Student: The target is a bacterial transcription regulator, an AsnC/Lrp ligand binding domain-containing protein.

Target sequence: MMSAYVLVQLGDVSGWSDVDELHHALHAVSGVKTVHLLAGPTDIMLYVEAADQMGLVNVVAAVRGLKGVRSTDTRIVMPM

Starting minibinder: SVPELDRQLKSMFRANGLDEFLDGLAVLEATPEPVVIRLRPAPDEGPLSEEDQRRYLKALNVIVAFMAEVIEEARRAAQ

Folding the sequences together gives this model.
């Protein structure tokens, strides 16, 4: 089990409807548990749980492939 | 300490030929949040190719090995 926060920077999005569509698409990615829009330099924060390393790769690859996503940054949680 | 862990992890990445990740790799501690490891994918922007995904998987495997070492060291120190 791997837990991570994935920080997302948006690219060329126009208007709230594009952001809302992306929000729904992010929730549909298997392993994404929460999706929060942020005010600040990072646009969206995802909380992700994956069964293993390949699962986390699959989440990041899926997110990077979505329209409107410019870049991502992964913050892997160290277990106790 | 966090600086020691950061150096150890970066050394492991260099040893595994994963230098393309070093600029985006860090061990971070933010109060009150838990200790996290930052790993930005390479490349910085755009979709990840199949090769990019294989490289990212290799990087994550090193991170898992690192976390296992840290946990074992902490366990030994508690004995």
């Amino acid at each position: 089990m791997m837990s991570a926060y994935v920080l997302v920077q948006l690219g060329d999005v126009s208007g709230w409807s594009d952001v809302d569509e992306l929000h729904h698409a992010l929730h549909a990615v298997s392993g994404v548990k929460t999706v929060h829009l942020l005010a600040g330099p990072t646009d969206i924060m995802l909380y992700v749980e994956a069964a293993d390393q390949m699962g986390l790769v699959n989440v990041v690859a899926a997110v990077r492939g979505l329209k409107g996503v410019r870049s991502t940054d992964t913050r892997i949680v160290m277990p106790m | 300490s966090v600086p020691e862990l950061d150096r150890q992890l970066k050394s492991m990445f260099r040893a595994n030929g994963l230098d393309e990740f070093l600029d985006g790799l860090a061990v971070l501690e933010a109060t009150p949040e838990p200790v996290v490891i930052r790993l930005r994918p390479a490349p910085d922007e755009g979709p990840l190719s199949e090769e990019d995904q294989r490289r990212y998987l290799k990087a994550l495997n090193v991170i898992v090995a690192f976390m296992a070492e840290v946990i074992e060291e902490a366990r030994r120190a508690a004995q």

Every structure and binding outcome here is a computed prediction, not a measurement.

For the first step, L39N+E45Y, which way does binding change?

Tutor: Predicted binding deteriorates sharply, and the starting design remains the parent sequence. Binder L39 originally makes a backbone hydrogen bond with target T74, and binder E45 a salt bridge with target R70. The variant cannot be placed reliably on the target, so its contacts are unknown, and neither mutation can be blamed alone.

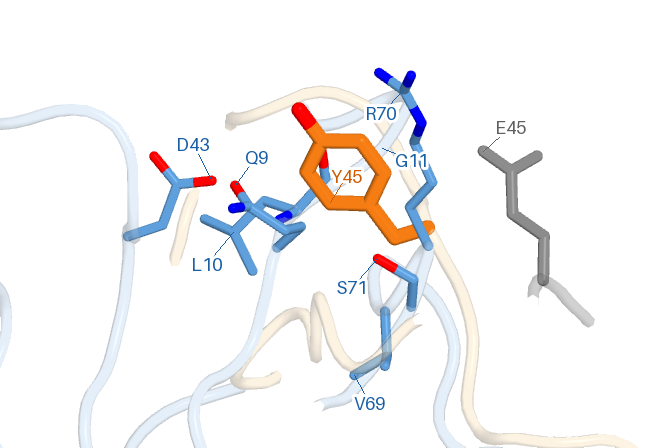
E45Y is overlaid on the earlier pose near target R70 and S71, with the old side chain gray, the new one orange and target residues blue. These views use one predicted model apiece and draw its polar contacts as dashes; the text counts only contacts that most of the models share.

Student: Is E50P likely to strengthen binding?

Tutor: No, it is predicted to be neutral and is not kept. Position 50, in the binder's third helix, makes no lasting target contact as either glutamate or proline.

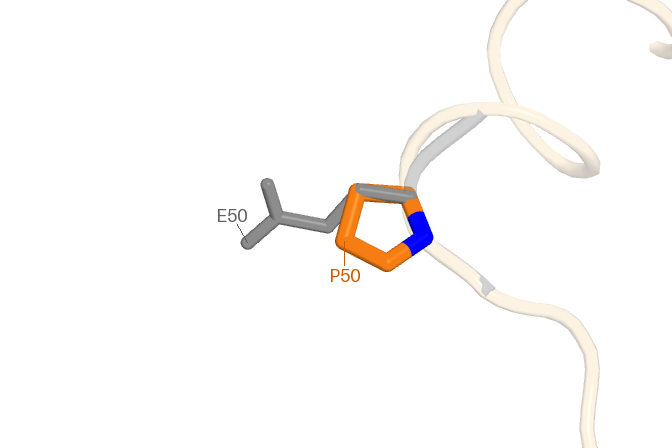
E50P is shown with no target residue close enough to draw.

Student: Would G46Y bind less well than the parent sequence?

Tutor: Yes, less well in the prediction. The binder's loop glycine hydrogen-bonds through its backbone to target R64 and R70. Tyrosine instead rests against target V60, A61 and R64, and binder residues 43 to 45 also lose their backbone bonds to R64. Glycine probably permits a loop shape that tyrosine disfavors.

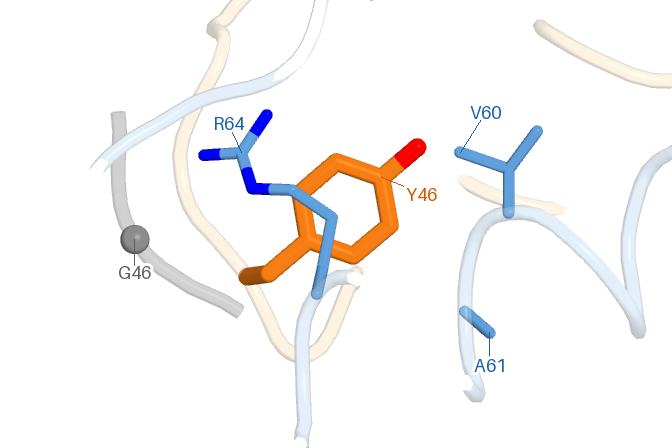
G46Y is shown near target V60, A61 and R64, with the old binder overlaid on the new pose.

Student: In which direction does D44K move binding?

Tutor: Predicted binding improves, and this becomes the parent sequence. Either loop residue bonds to target R64 through its backbone, so that contact does not explain the gain. The loop may settle differently: binder P41 now meets target R64 and binder L48 meets target A61, although binder E45 loses its bond to R64.

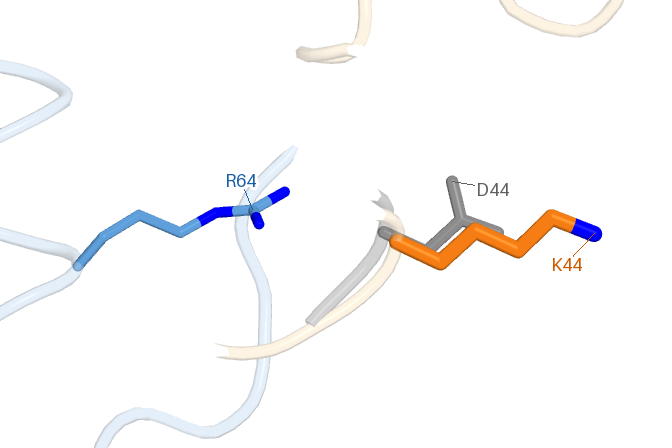
D44K is shown beside target R64.

Student: Is N61L likely to strengthen binding?

Tutor: No, it is expected to weaken it. N61, in the binder's third helix, hydrogen-bonds to target Q53. Leucine still touches that glutamine, but its nonpolar side chain cannot replace the bond. Binder V64 also loses contact with target M2.

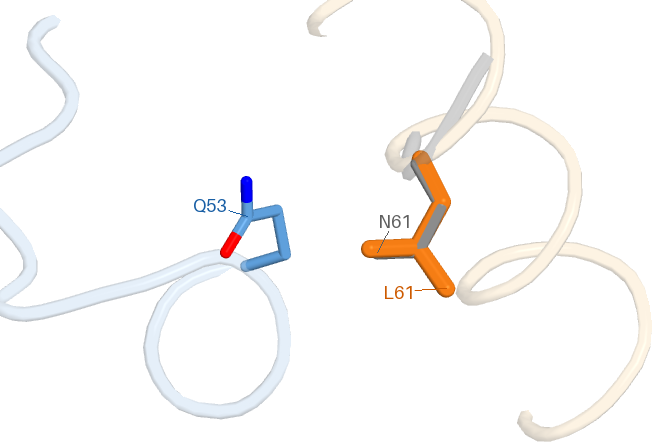
N61L is shown beside target Q53.

Student: Would R38V bind less well than the parent sequence?

Tutor: Yes, modelled binding is weaker. R38, on the binder's second strand, lies against target D73 and R75. Valine removes the like charge beside R75 but no longer reaches D73, and binder L28 and V36 lose contacts too. Arginine's reach seems to outweigh any repulsion.

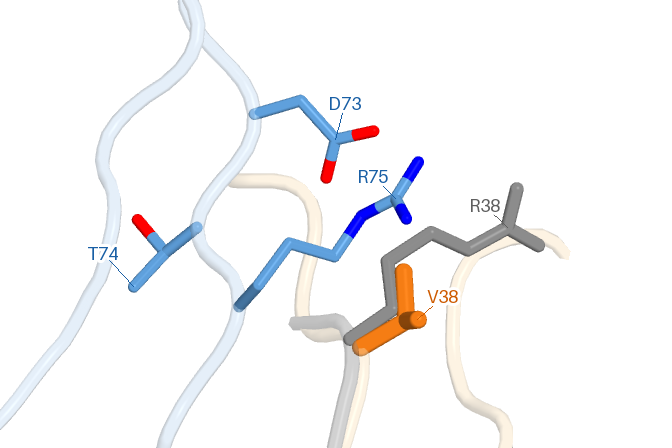
R38V is shown with target D73, T74 and R75.

Student: Which way does binding go with V70W?

Tutor: No change is predicted, so valine stays. Both side chains touch target M78 and M80 from the binder's third helix. There appears to be room for a large ring, but no reward for it.

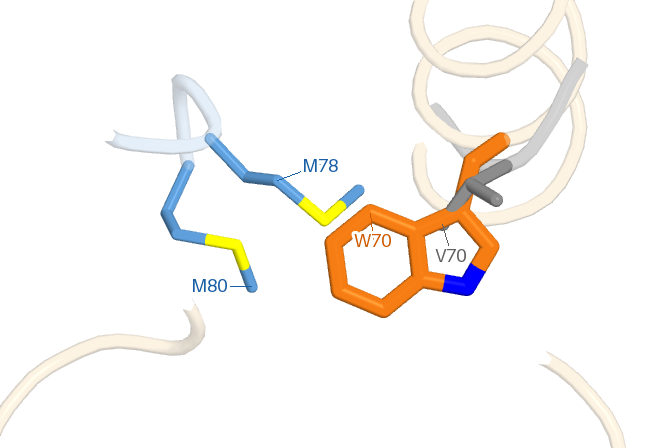
V70W is shown with target M78 and M80.

Student: Is N61Y likely to improve binding?

Tutor: No, the prediction is weaker binding. Tyrosine leans against target Q53 without making asparagine's hydrogen bond, despite having a hydroxyl. Together with the leucine result, this suggests that the position needs a well-placed polar group.

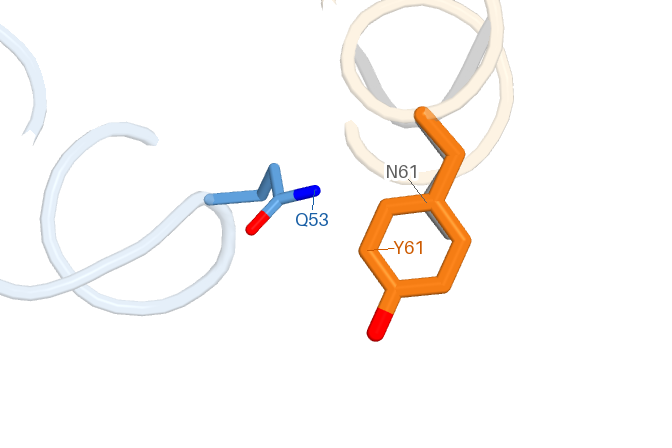
N61Y is shown beside target Q53.

Student: Would E50P+I71R bind less well than the parent sequence?

Tutor: No, it is predicted to bind better, and both mutations carry forward. Binder position 50 still has no lasting target contact, while position 71, further along the same helix, only grazes target P79 before and after. Elsewhere, binder R40 gains a backbone hydrogen bond to target D73. The earlier neutrality of E50P points toward I71R, though that was on a different parent sequence.

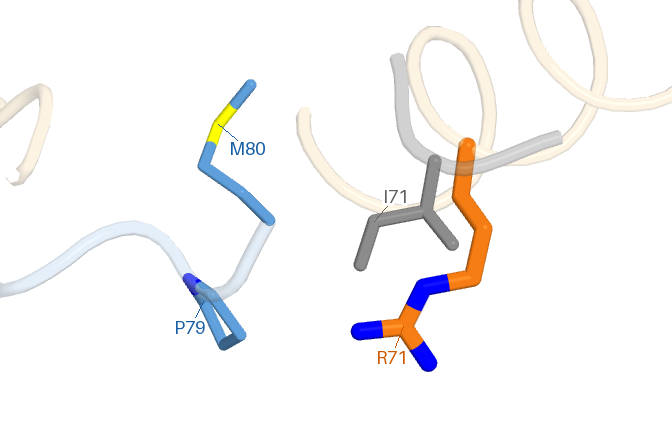
I71R is shown with target P79 and M80.

Student: What direction does binding take with the reversal K44D?

Tutor: Predicted binding deteriorates, so lysine stays. The backbone bond to target R64 survives, but binder P41 loses contact with that arginine, and binder R40 loses its bond to target D73. This again suggests an indirect effect through the loop.

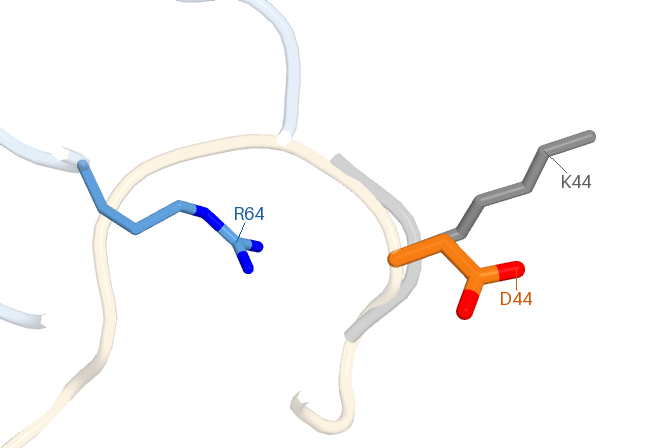
K44D is shown beside target R64.

Student: Is E45Q likely to strengthen binding?

Tutor: No, it is expected to weaken it. Glutamine keeps the loop's contact with target R70 and adds a backbone bond to target R64, but binder R38 loses a salt bridge to target D73, and binder R40 its hydrogen bond there. A negative charge near R70 may help position the loop.

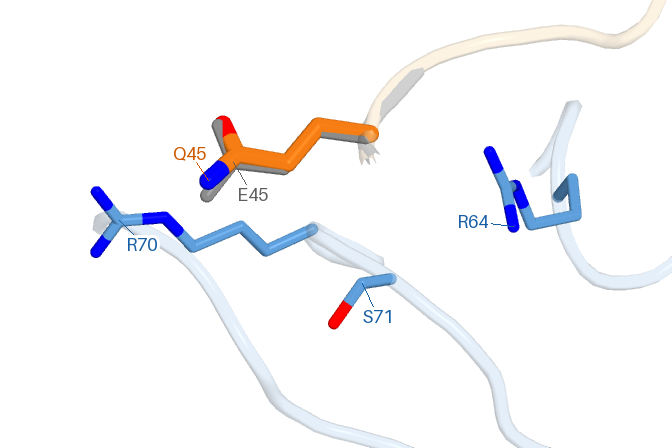
E45Q is shown with target R64, R70 and S71.

Student: Would L28F+Q53T bind less well than the parent sequence?

Tutor: Yes, far less well in the prediction. On the binder's first strand, phenylalanine rests against target R75, which leucine only brushes. In the third helix, binder Q53 spans target V57 and A61, whereas the shorter threonine reaches only V57. Binder L60 also loses target I76, and both bonds to target D73 disappear. Threonine generally suits helices less well, but the two mutations' effects cannot be separated.

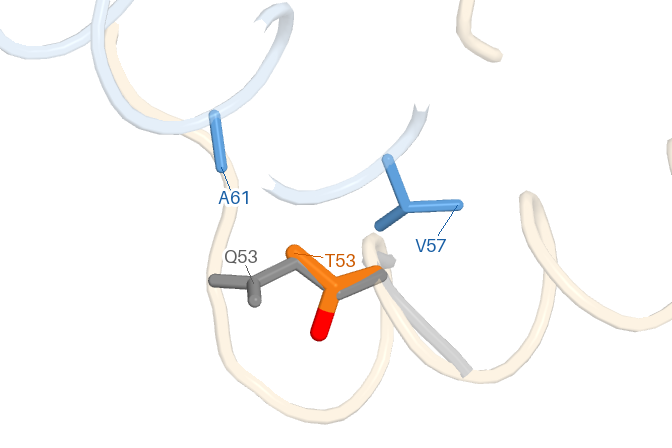
The binder's Q53T is shown with target V57 and A61.

Student: For R71N, which way does binding shift?

Tutor: Downward, according to the prediction. Arginine lightly touches target P79, while asparagine has no lasting contact, and binder R38 and R40 lose their bonds to target D73. This supports keeping arginine, although so faint a local contact does not explain those distant losses.

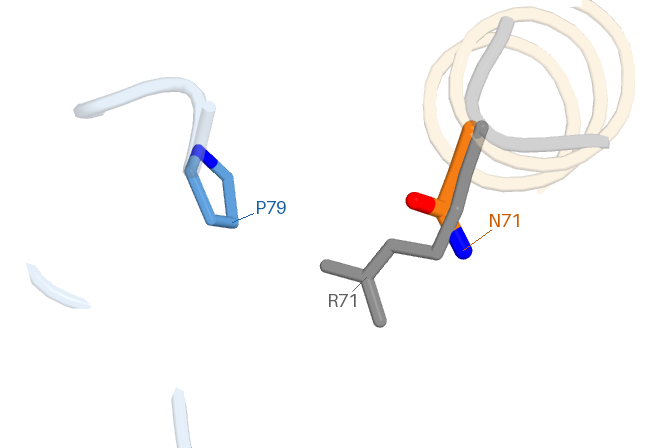
R71N is shown beside target P79.

Student: Is R38T likely to strengthen binding?

Tutor: No, it is predicted to weaken it greatly. Threonine keeps contact with target R75 but gives up the salt bridge to target D73. Binder R40 forms one instead, while losing its backbone bond to D73. As with valine, a short, branched side chain seems a poor substitute for a long, positive one.

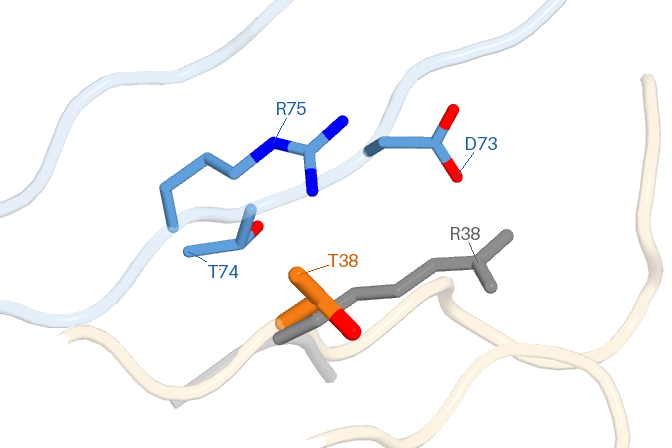
R38T is shown with target D73, T74 and R75.

Student: Would P34R bind less well than the parent sequence?

Tutor: No, it is predicted to bind far better and becomes the parent sequence. Proline, on the binder's second strand, only grazes target V77, and arginine merely brushes target V77 through M80. However, binder E33 gains a backbone hydrogen bond with target M80, and binder L28 and L39 gain contacts while V35 and V36 lose some. Proline restricts the backbone, so removing it may let the strand pairing extend.

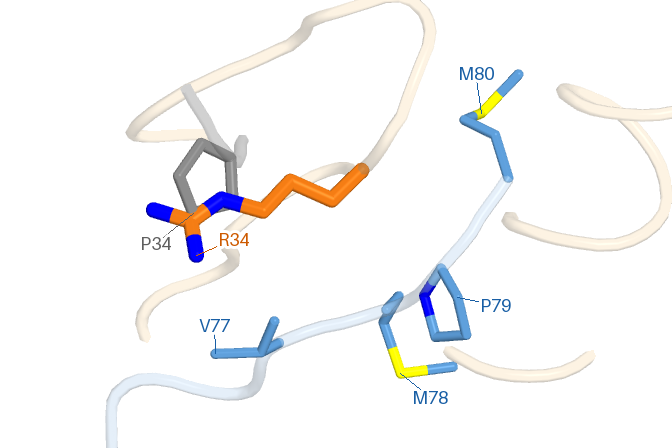
P34R is shown near target V77 through M80, with the old binder overlaid on the new pose.

Student: On this parent sequence, which way does K44D move binding?

Tutor: Neither way in the prediction, and lysine is retained. The backbone bond to target R64 persists, while binder L48 loses target A61. Lysine's earlier advantage apparently depends on the rest of the sequence.

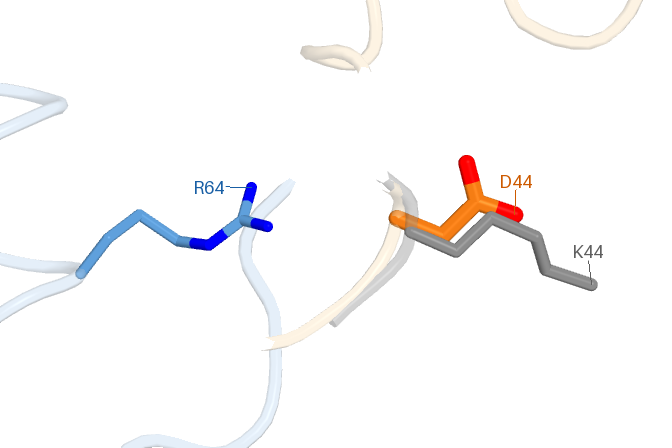
K44D is shown with target R64.

Student: Is R34E+D52E likely to strengthen binding?

Tutor: No, the pair is predicted to be neutral and is not adopted. Binder E34 settles against target V77 in place of arginine's glancing contacts, and binder helix position 52 has no lasting contact either way. Tolerating a charge reversal suggests that the earlier gain at 34 comes from losing proline.

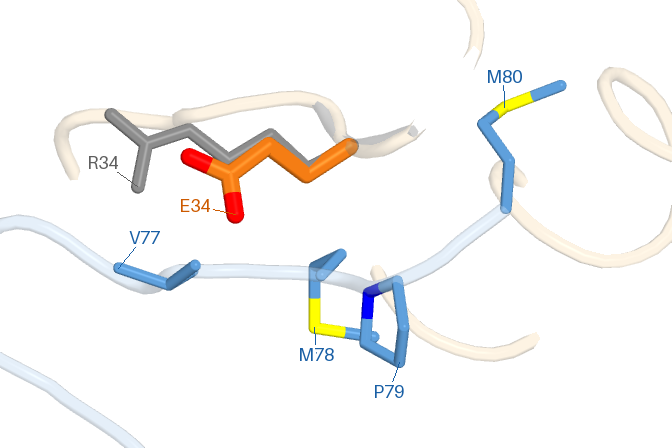
R34E is shown with target V77 through M80.

Student: Would E45W+G46D bind less well than the parent sequence?

Tutor: Yes, modelled binding is weaker. Tryptophan trades the salt bridge with target R70 for contact with target V60, A61 and R64. Aspartate makes neither of glycine's backbone bonds, and binder P43 and K44 lose theirs to R64. As with G46Y, aromatic contact seems not to repay the lost bonds, though either mutation could be responsible.

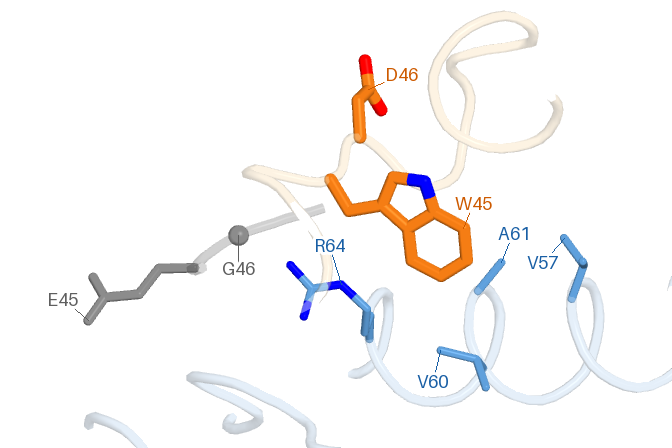
E45W+G46D is shown near target V57, V60, A61 and R64, with the old binder overlaid on the new pose.

Student: For R34K+V35A, what is the direction of any change?

Tutor: Predicted binding is about the same, so the parent sequence stands. Lysine brushes the same target residues as arginine. Alanine loses valine's contact with target M80 but keeps the backbone bond to target M78, which may matter more at this strand position.

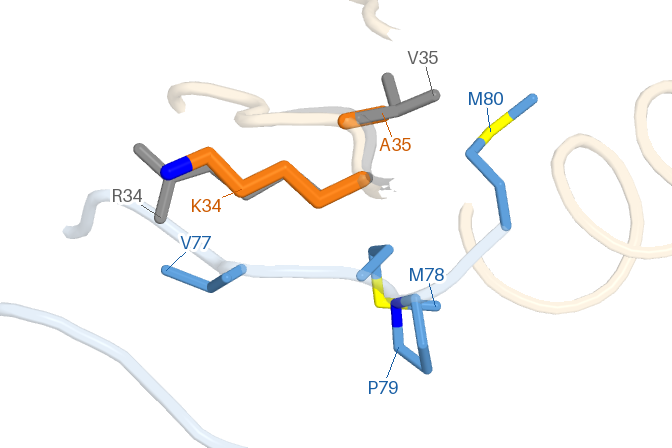
R34K+V35A is shown with target V77 through M80.

Student: Which design is best overall?

Tutor: The one carrying P34R+D44K+E50P+I71R, which is predicted to bind far better than the start and has a confidently modelled interface.

Final sequence: SVPELDRQLKSMFRANGLDEFLDGLAVLEATPERVVIRLRPAPKEGPLSPEDQRRYLKALNVIVAFMAEVREEARRAAQ

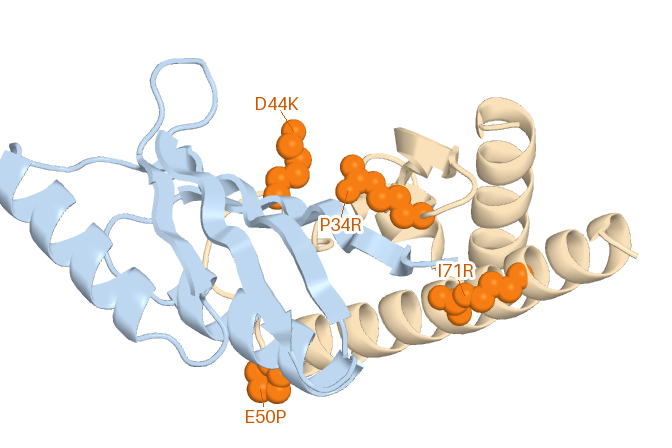
The final complex shows the target in pale blue and the binder in pale orange, with side chains that differ from the start as orange spheres.

Student: What does this target want from a binder?

Tutor: The predictions favor a strand that pairs with the target's own, with the backbones of binder E33, V35, I37 and L39 bonding to target M80, M78, I76 and T74, respectively. Binder position 34 accepts either charge, while 38 favors an arginine that reaches target D73.

In the following loop, they favor glycine at 46, glutamate at 45 beside target R70, and backbone groups at 43, 44 and 46 available to target R64. Lysine at 44 helps in some backgrounds.

Along the binder's helix, Y56, L57, L60, I63 and M67 cover a largely hydrophobic surface that includes target V57, V60, I76 and M78, though no step tests those binder positions. The predictions favor asparagine at 61, hydrogen-bonded to target Q53, and arginine at 71, which in the final complex bonds to the backbone of target P79.

They argue against proline at binder position 34, short branched residues at 38, glutamine at 45, and trading hydrogen bonds for bulk in the loop or at 61. L39N+E45Y and L28F+Q53T are strongly disfavored as pairs, and extra size at 70 brings no predicted gain.